# A nanobody against a putative phage excisionase

The starting design was a nanobody (VHH) that rested its CDR2 and CDR3 loops against a putative phage excisionase from Sphingomonadaceae. All structures were modelled, so every binding effect is a prediction rather than a measurement.

Target: MTAETGVVHARYVRIKKFAELTGYTEKAIYHKIENGTWLQGRHYRRAPDGHICIDMEGFYRWVEGAAGPV

Starting binder: QVQLQESGGGLVQAGESLRLSCAASGGTFSDYSMGWFRQAPGKEREFVASIGPYGRDTYAMDFVKGRFTISRDNSKNTLYLQMNSLKPEDTAVYYCAAMDELDISARPDEYDYWGQGTQVTVSS

Co-folded model of the target and the binder:
Amino acid sequence: MTAETGVVHARYVRIKKFAELTGYTEKAIYHKIENGTWLQGRHYRRAPDGHICIDMEGFYRWVEGAAGPV
Amino acid sequence: QVQLQESGGGLVQAGESLRLSCAASGGTFSDYSMGWFRQAPGKEREFVASIGPYGRDTYAMDFVKGRFTISRDNSKNTLYLQMNSLKPEDTAVYYCAAMDELDISARPDEYDYWGQGTQVTVSS
């Protein structure tokens, strides 16, 4: 896929933006991280400023039925 | 509008321990992510550690890792910083801070509420 139209596709998004994009509540997203449903390095990473960044590619794989951690 | 007040600072010898407390009032404490920052004379305020609203998500700078532990007791509306193996370099005013977010941050400009600070002095 090209970016000739100037559209930038973010791979990593903060929890608040992820909630806006997907319809999950911020609390539900945070709980998936805390309870191990989403794993660091697979579904999210912590940025050097401390913020959680959701890996959108990891999320797509999770949604598509990958037999990942519950 | 949460209000924050630090306590537990003082003068200690190198290698000793202190526990700082930050009492919160005027809001629902469990809605806030919390942080500890410090500022030494002539230096910029620097991030020490942060903790999420539920007390399980924590982040701390490498220079304190293994020596300082951030924790909170939501039943007492209190944030803590346990400081072990103190060094003269840890001498600073320590500030607690809060933001109305589930995520945590090392950035002081994202915190909306601040305490007045408590002095920690570590003599060699």

Numbering is sequential along each chain and follows no antibody scheme. CDR2 lay against a target helix bearing Y30 and E34, and reached R46 on a strand. CDR3 ran from that helix past target H51 to the loop at D49.

## The helix face and R46

After R56S/L102I, the binder was predicted to roughly match the starting affinity. In CDR2, serine replaced packing and a salt bridge to target E34 with a hydrogen bond. In CDR3, isoleucine covered target E26, K27 and Y30 as leucine had. The start remained the working design.

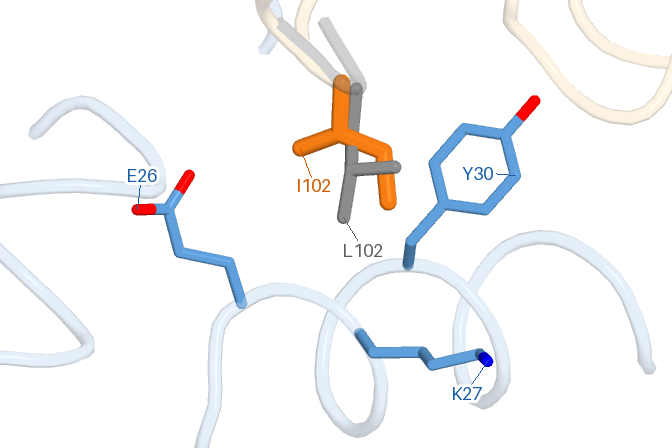
L102I beside target E26, K27 and Y30, with the old side chain gray, the new one orange and target residues blue. Here and below, any dashes link polar atoms that lie close in one sampled model; some don't hold up in repeat predictions, and the text doesn't count them.

For G52S/Y59D, the predicted consequence for complex formation was a loss. Binder G52 had grazed target Y30, while Y59 had lain against target R46 and G50 and hydrogen-bonded to the P48 backbone. Aspartate may have sacrificed that packing, but no reliable pose emerged to check.

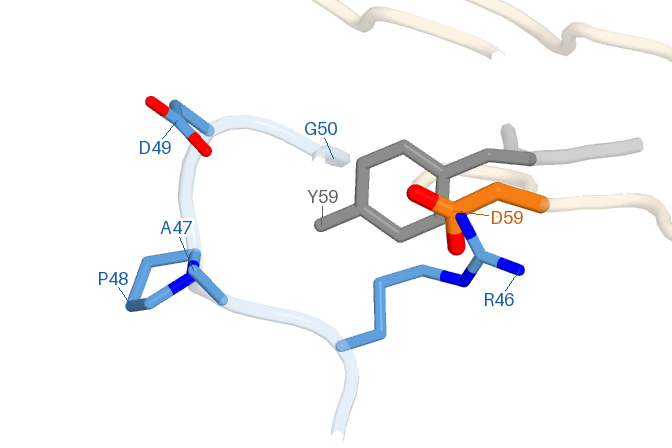
Y59D near target R46, P48 and G50.

The G52Y/D57S variant, modelled with the target, seemed a weaker binder. It could not be placed confidently. Binder D57 had hydrogen-bonded to target Y30 and formed a salt bridge with R46, so lost charge or new bulk at 52 could have mattered.

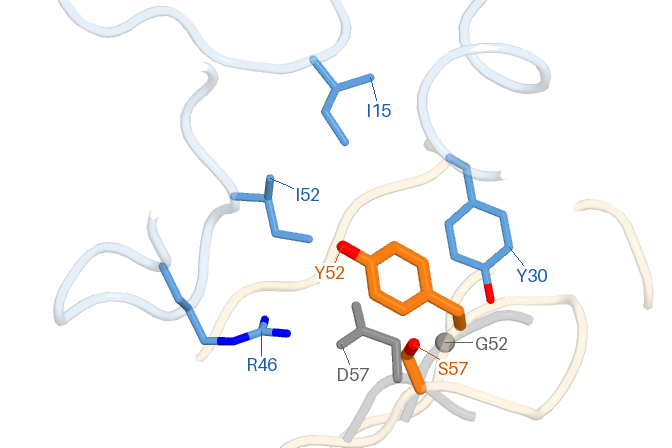
G52Y/D57S near target Y30 and R46.

Adding R56W/A106T was expected to tighten binding. Tryptophan gave up the salt bridge to target E34 but spread across Y30, I33 and E34, plausibly burying more nonpolar helix surface. Threonine, in CDR3, kept alanine's contacts with target D49 and added a hydrogen bond to its backbone. Either could have helped, and both entered the working design.

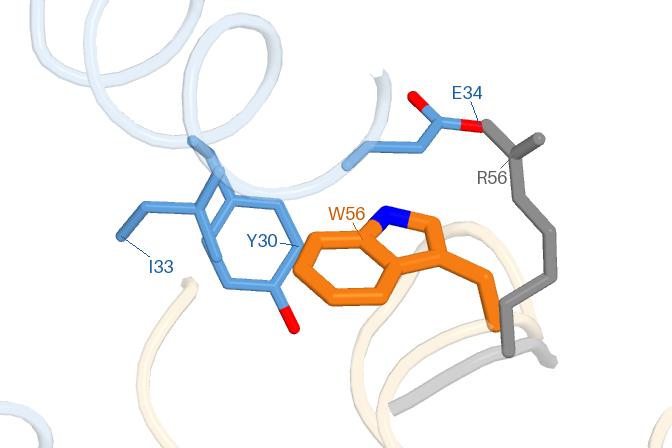
R56W with target Y30, I33 and E34.

The computed call for G52N/Y59L was that binding went up. Asparagine made no lasting target contact, and leucine leaned on target R46 as tyrosine had. Target Y30 lost its contacts with binder D57 and gained a hydrogen bond to the backbone of binder D103. These shifts did not clearly explain the gain. Both substitutions were carried forward.

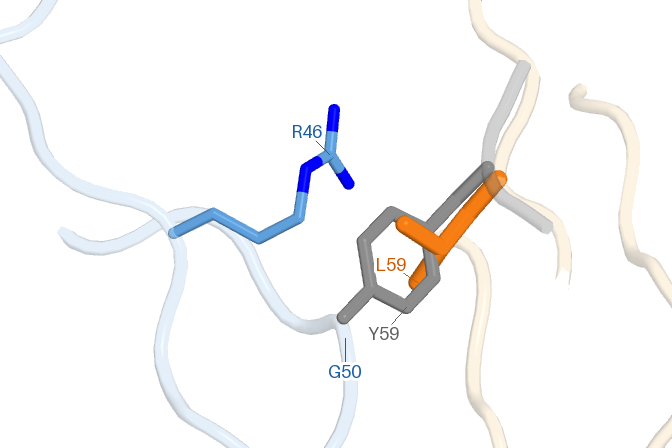
Y59L beside target R46 and G50.

## Around H51 and the D49 loop

After I104A/T106A, the binder showed a large predicted loss in affinity relative to the working design. Binder position 104 lost its backbone hydrogen bond to target H51, and 106 kept only its backbone-to-backbone bond with target D49. Trimming both branched side chains may have loosened CDR3.

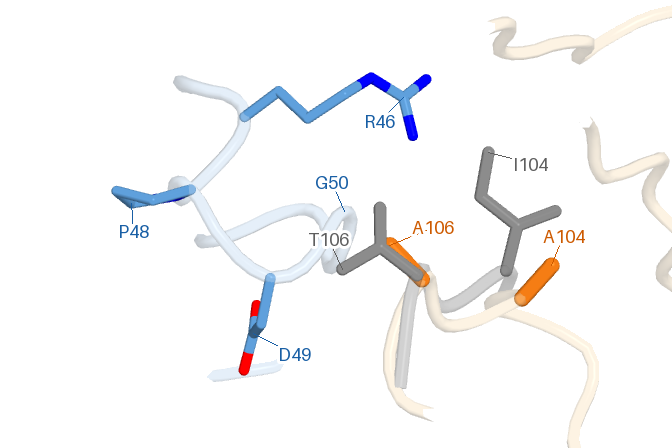
I104A/T106A near target R46, D49 and G50.

The modelled consequence of Y54M/I104G was a steep loss of binding. Methionine did not maintain tyrosine's packing against target Y30, and binder E101 lost its salt bridge to target K16. Glycine preserved the backbone bond to target H51, though it may have made the loop too flexible.

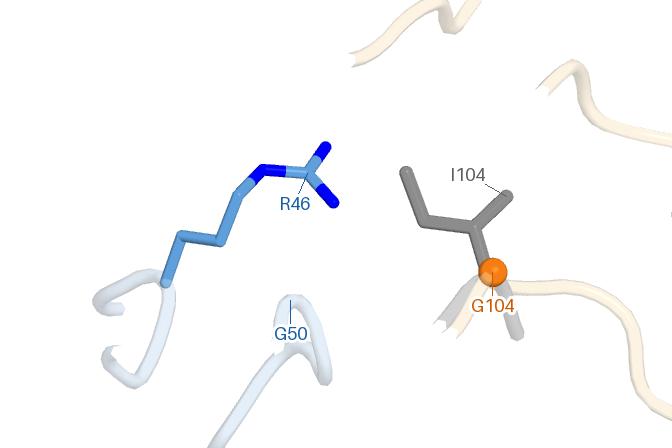
I104G near target R46 and G50.

In the model, L102Y/E110R appeared to bind far more weakly. Binder L102 had covered target E26 and Y30, and E110 had hydrogen-bonded to target H51 despite the nearby negative charge of D49. Arginine might seem suited to that neighbour, but without a dependable pose, neither substitution could be singled out.

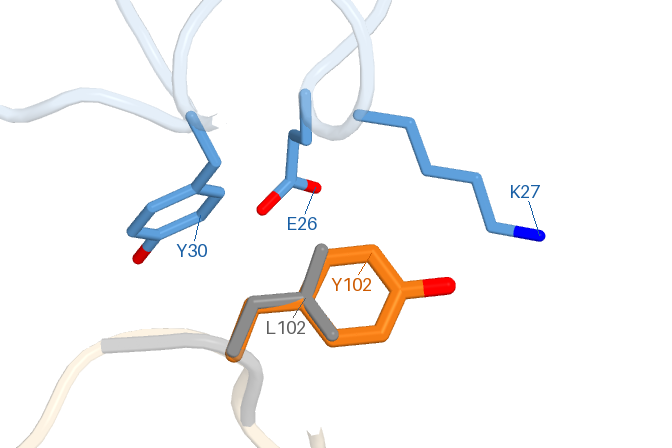
L102Y with target E26, K27 and Y30.

Introducing I104A/E110D was expected to weaken binding greatly. Both original residues had hydrogen-bonded to target H51, and the new arrangement was too uncertain to read. Every variant that shrank binder I104 fared badly, suggesting that its side chain supported the loop, although it was never changed alone.

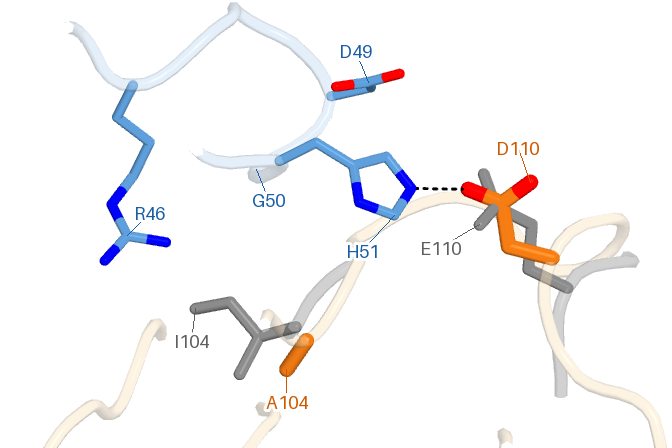
I104A/E110D near target R46, D49 and H51.

## Where both loops meet Y30

For L102Q/D103E, the prediction was binding sharply down. Glutamine still touched target Y30 but no longer E26. Glutamate retained aspartate's salt bridge to target R14 and its hydrogen bonds to Y30, H51 and I52, so the visible cost lay in reduced packing at binder position 102.

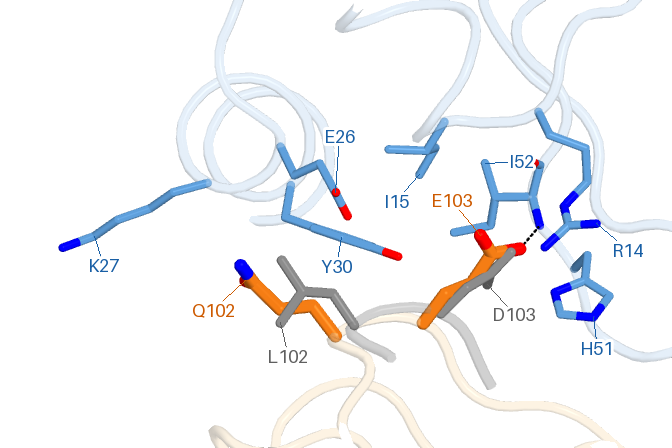
L102Q/D103E among target R14, E26, Y30 and H51.

With W56G/E101S, computed affinity fell far below that of the working design. Glycine merely brushed target E34, where tryptophan had spanned three helix residues, and serine lost the salt bridge to target K16. Both losses were plausible causes.

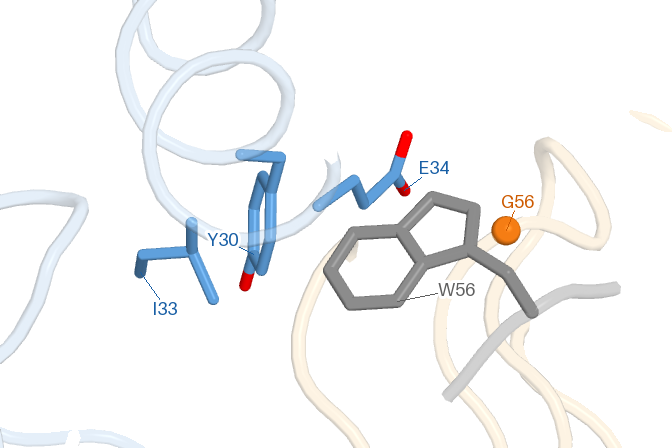
W56G beside target Y30, I33 and E34.

The predicted effect of L102I/D103E on complex formation was a loss. Isoleucine kept leucine's contacts, while glutamate lost the links to target R14 and Y30, perhaps because its extra carbon fitted poorly. The drop was milder than with L102Q/D103E, which argued for a nonpolar side chain at 102.

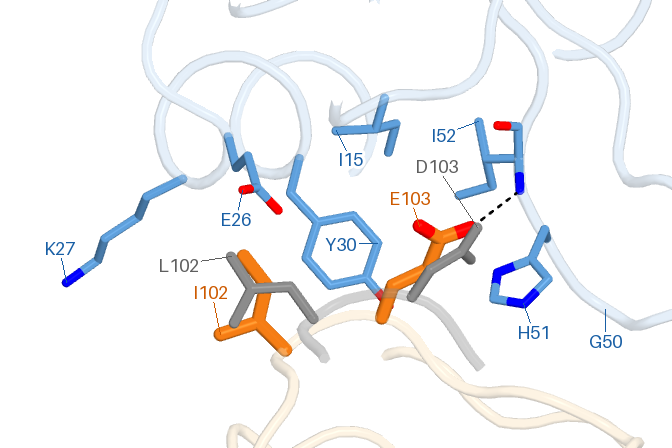
L102I/D103E among target E26, Y30, H51 and I52.

Modelled in complex, Y54W/L102F seemed a stronger binder. Tryptophan stayed against target Y30, while phenylalanine reached K27 as well as E26 and Y30. Broader aromatic surfaces probably covered the helix better, though their separate shares were unknown. Both joined the working design.

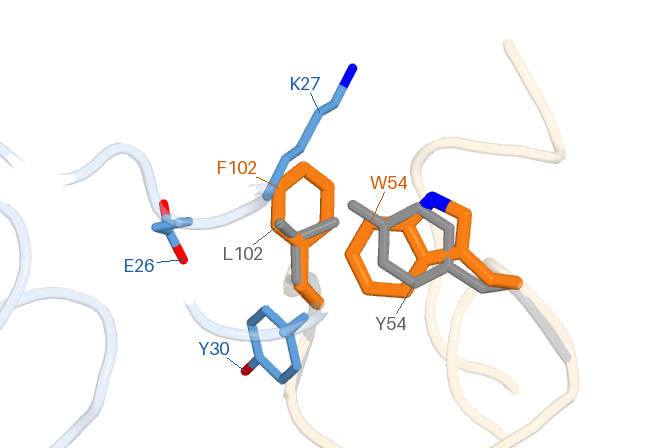
Y54W/L102F with target E26, K27 and Y30.

## Binder S105, beside target D49 and H51

Adding E101D/S105D was predicted to make binding much weaker. Binder S105 had only skimmed target D49 and H51. Aspartate there hydrogen-bonded to H51, but binder E110 lost its own bond to that histidine, and D101 sat near the negative target E26. Repulsion may have outweighed the gains, which included a salt bridge from binder R107 to target D49.

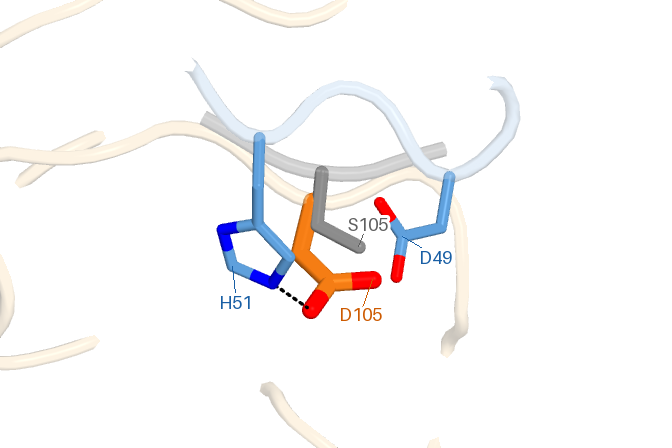
S105D beside target D49 and H51.

The modelled call for W56S/S105N was binding far down. No trustworthy pose was found, but serine could hardly have replaced tryptophan's coverage of target Y30, I33 and E34.

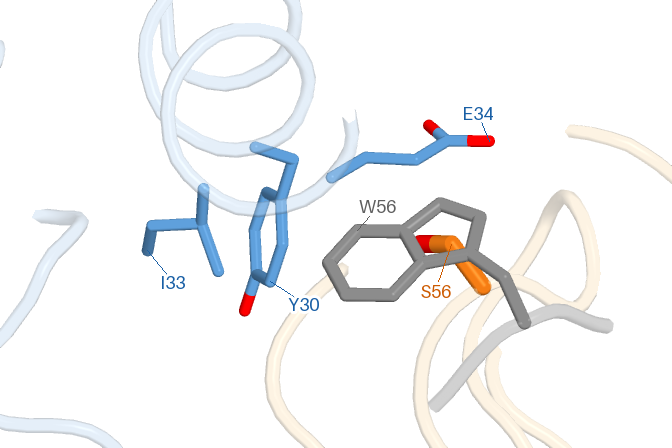
W56S near target Y30, I33 and E34.

After W54V/S105N, expected affinity dropped well below that of the working design. The binder had no convincing placement. Valine removed a ring that had rested on target Y30, but S105N, shared with the previous variant, could also have been responsible.

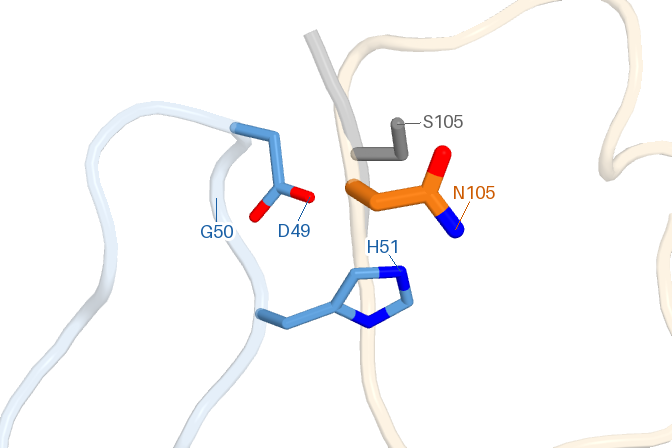
S105N near target D49, G50 and H51.

## The whole interface

The best design carried G52N/Y54W/R56W/Y59L/L102F/A106T. It was predicted to bind far better than the start, with moderate confidence in its modelled interface.

Final binder: QVQLQESGGGLVQAGESLRLSCAASGGTFSDYSMGWFRQAPGKEREFVASINPWGWDTLAMDFVKGRFTISRDNSKNTLYLQMNSLKPEDTAVYYCAAMDEFDISTRPDEYDYWGQGTQVTVSS

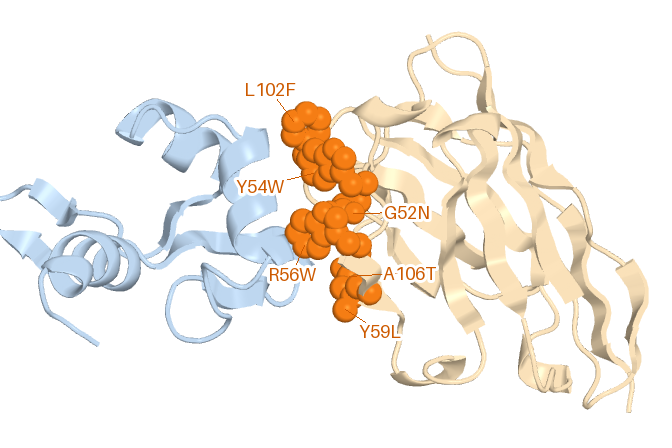
The final complex, with the target pale blue, the binder pale orange and side chains that differ from the start as orange spheres.

The predictions favored aromatic cover around target Y30, supplied by binder W54, W56 and F102. At target R46, they favored keeping binder D57 for a salt bridge and L59 for packing, the latter having arrived together with N52. In CDR3, the preferred design used the short, acidic D103 to link target R14, Y30, H51 and I52. Its branched I104 and acidic E110 hydrogen-bonded to target H51, the former through its backbone, while T106 and R107 lay against target D49.

Because substitutions came in pairs, the cautions were tentative. The predictions argued against shrinking binder positions 54, 56 or 104, placing glutamine at 102, lengthening D103, or replacing S105 with aspartate or asparagine.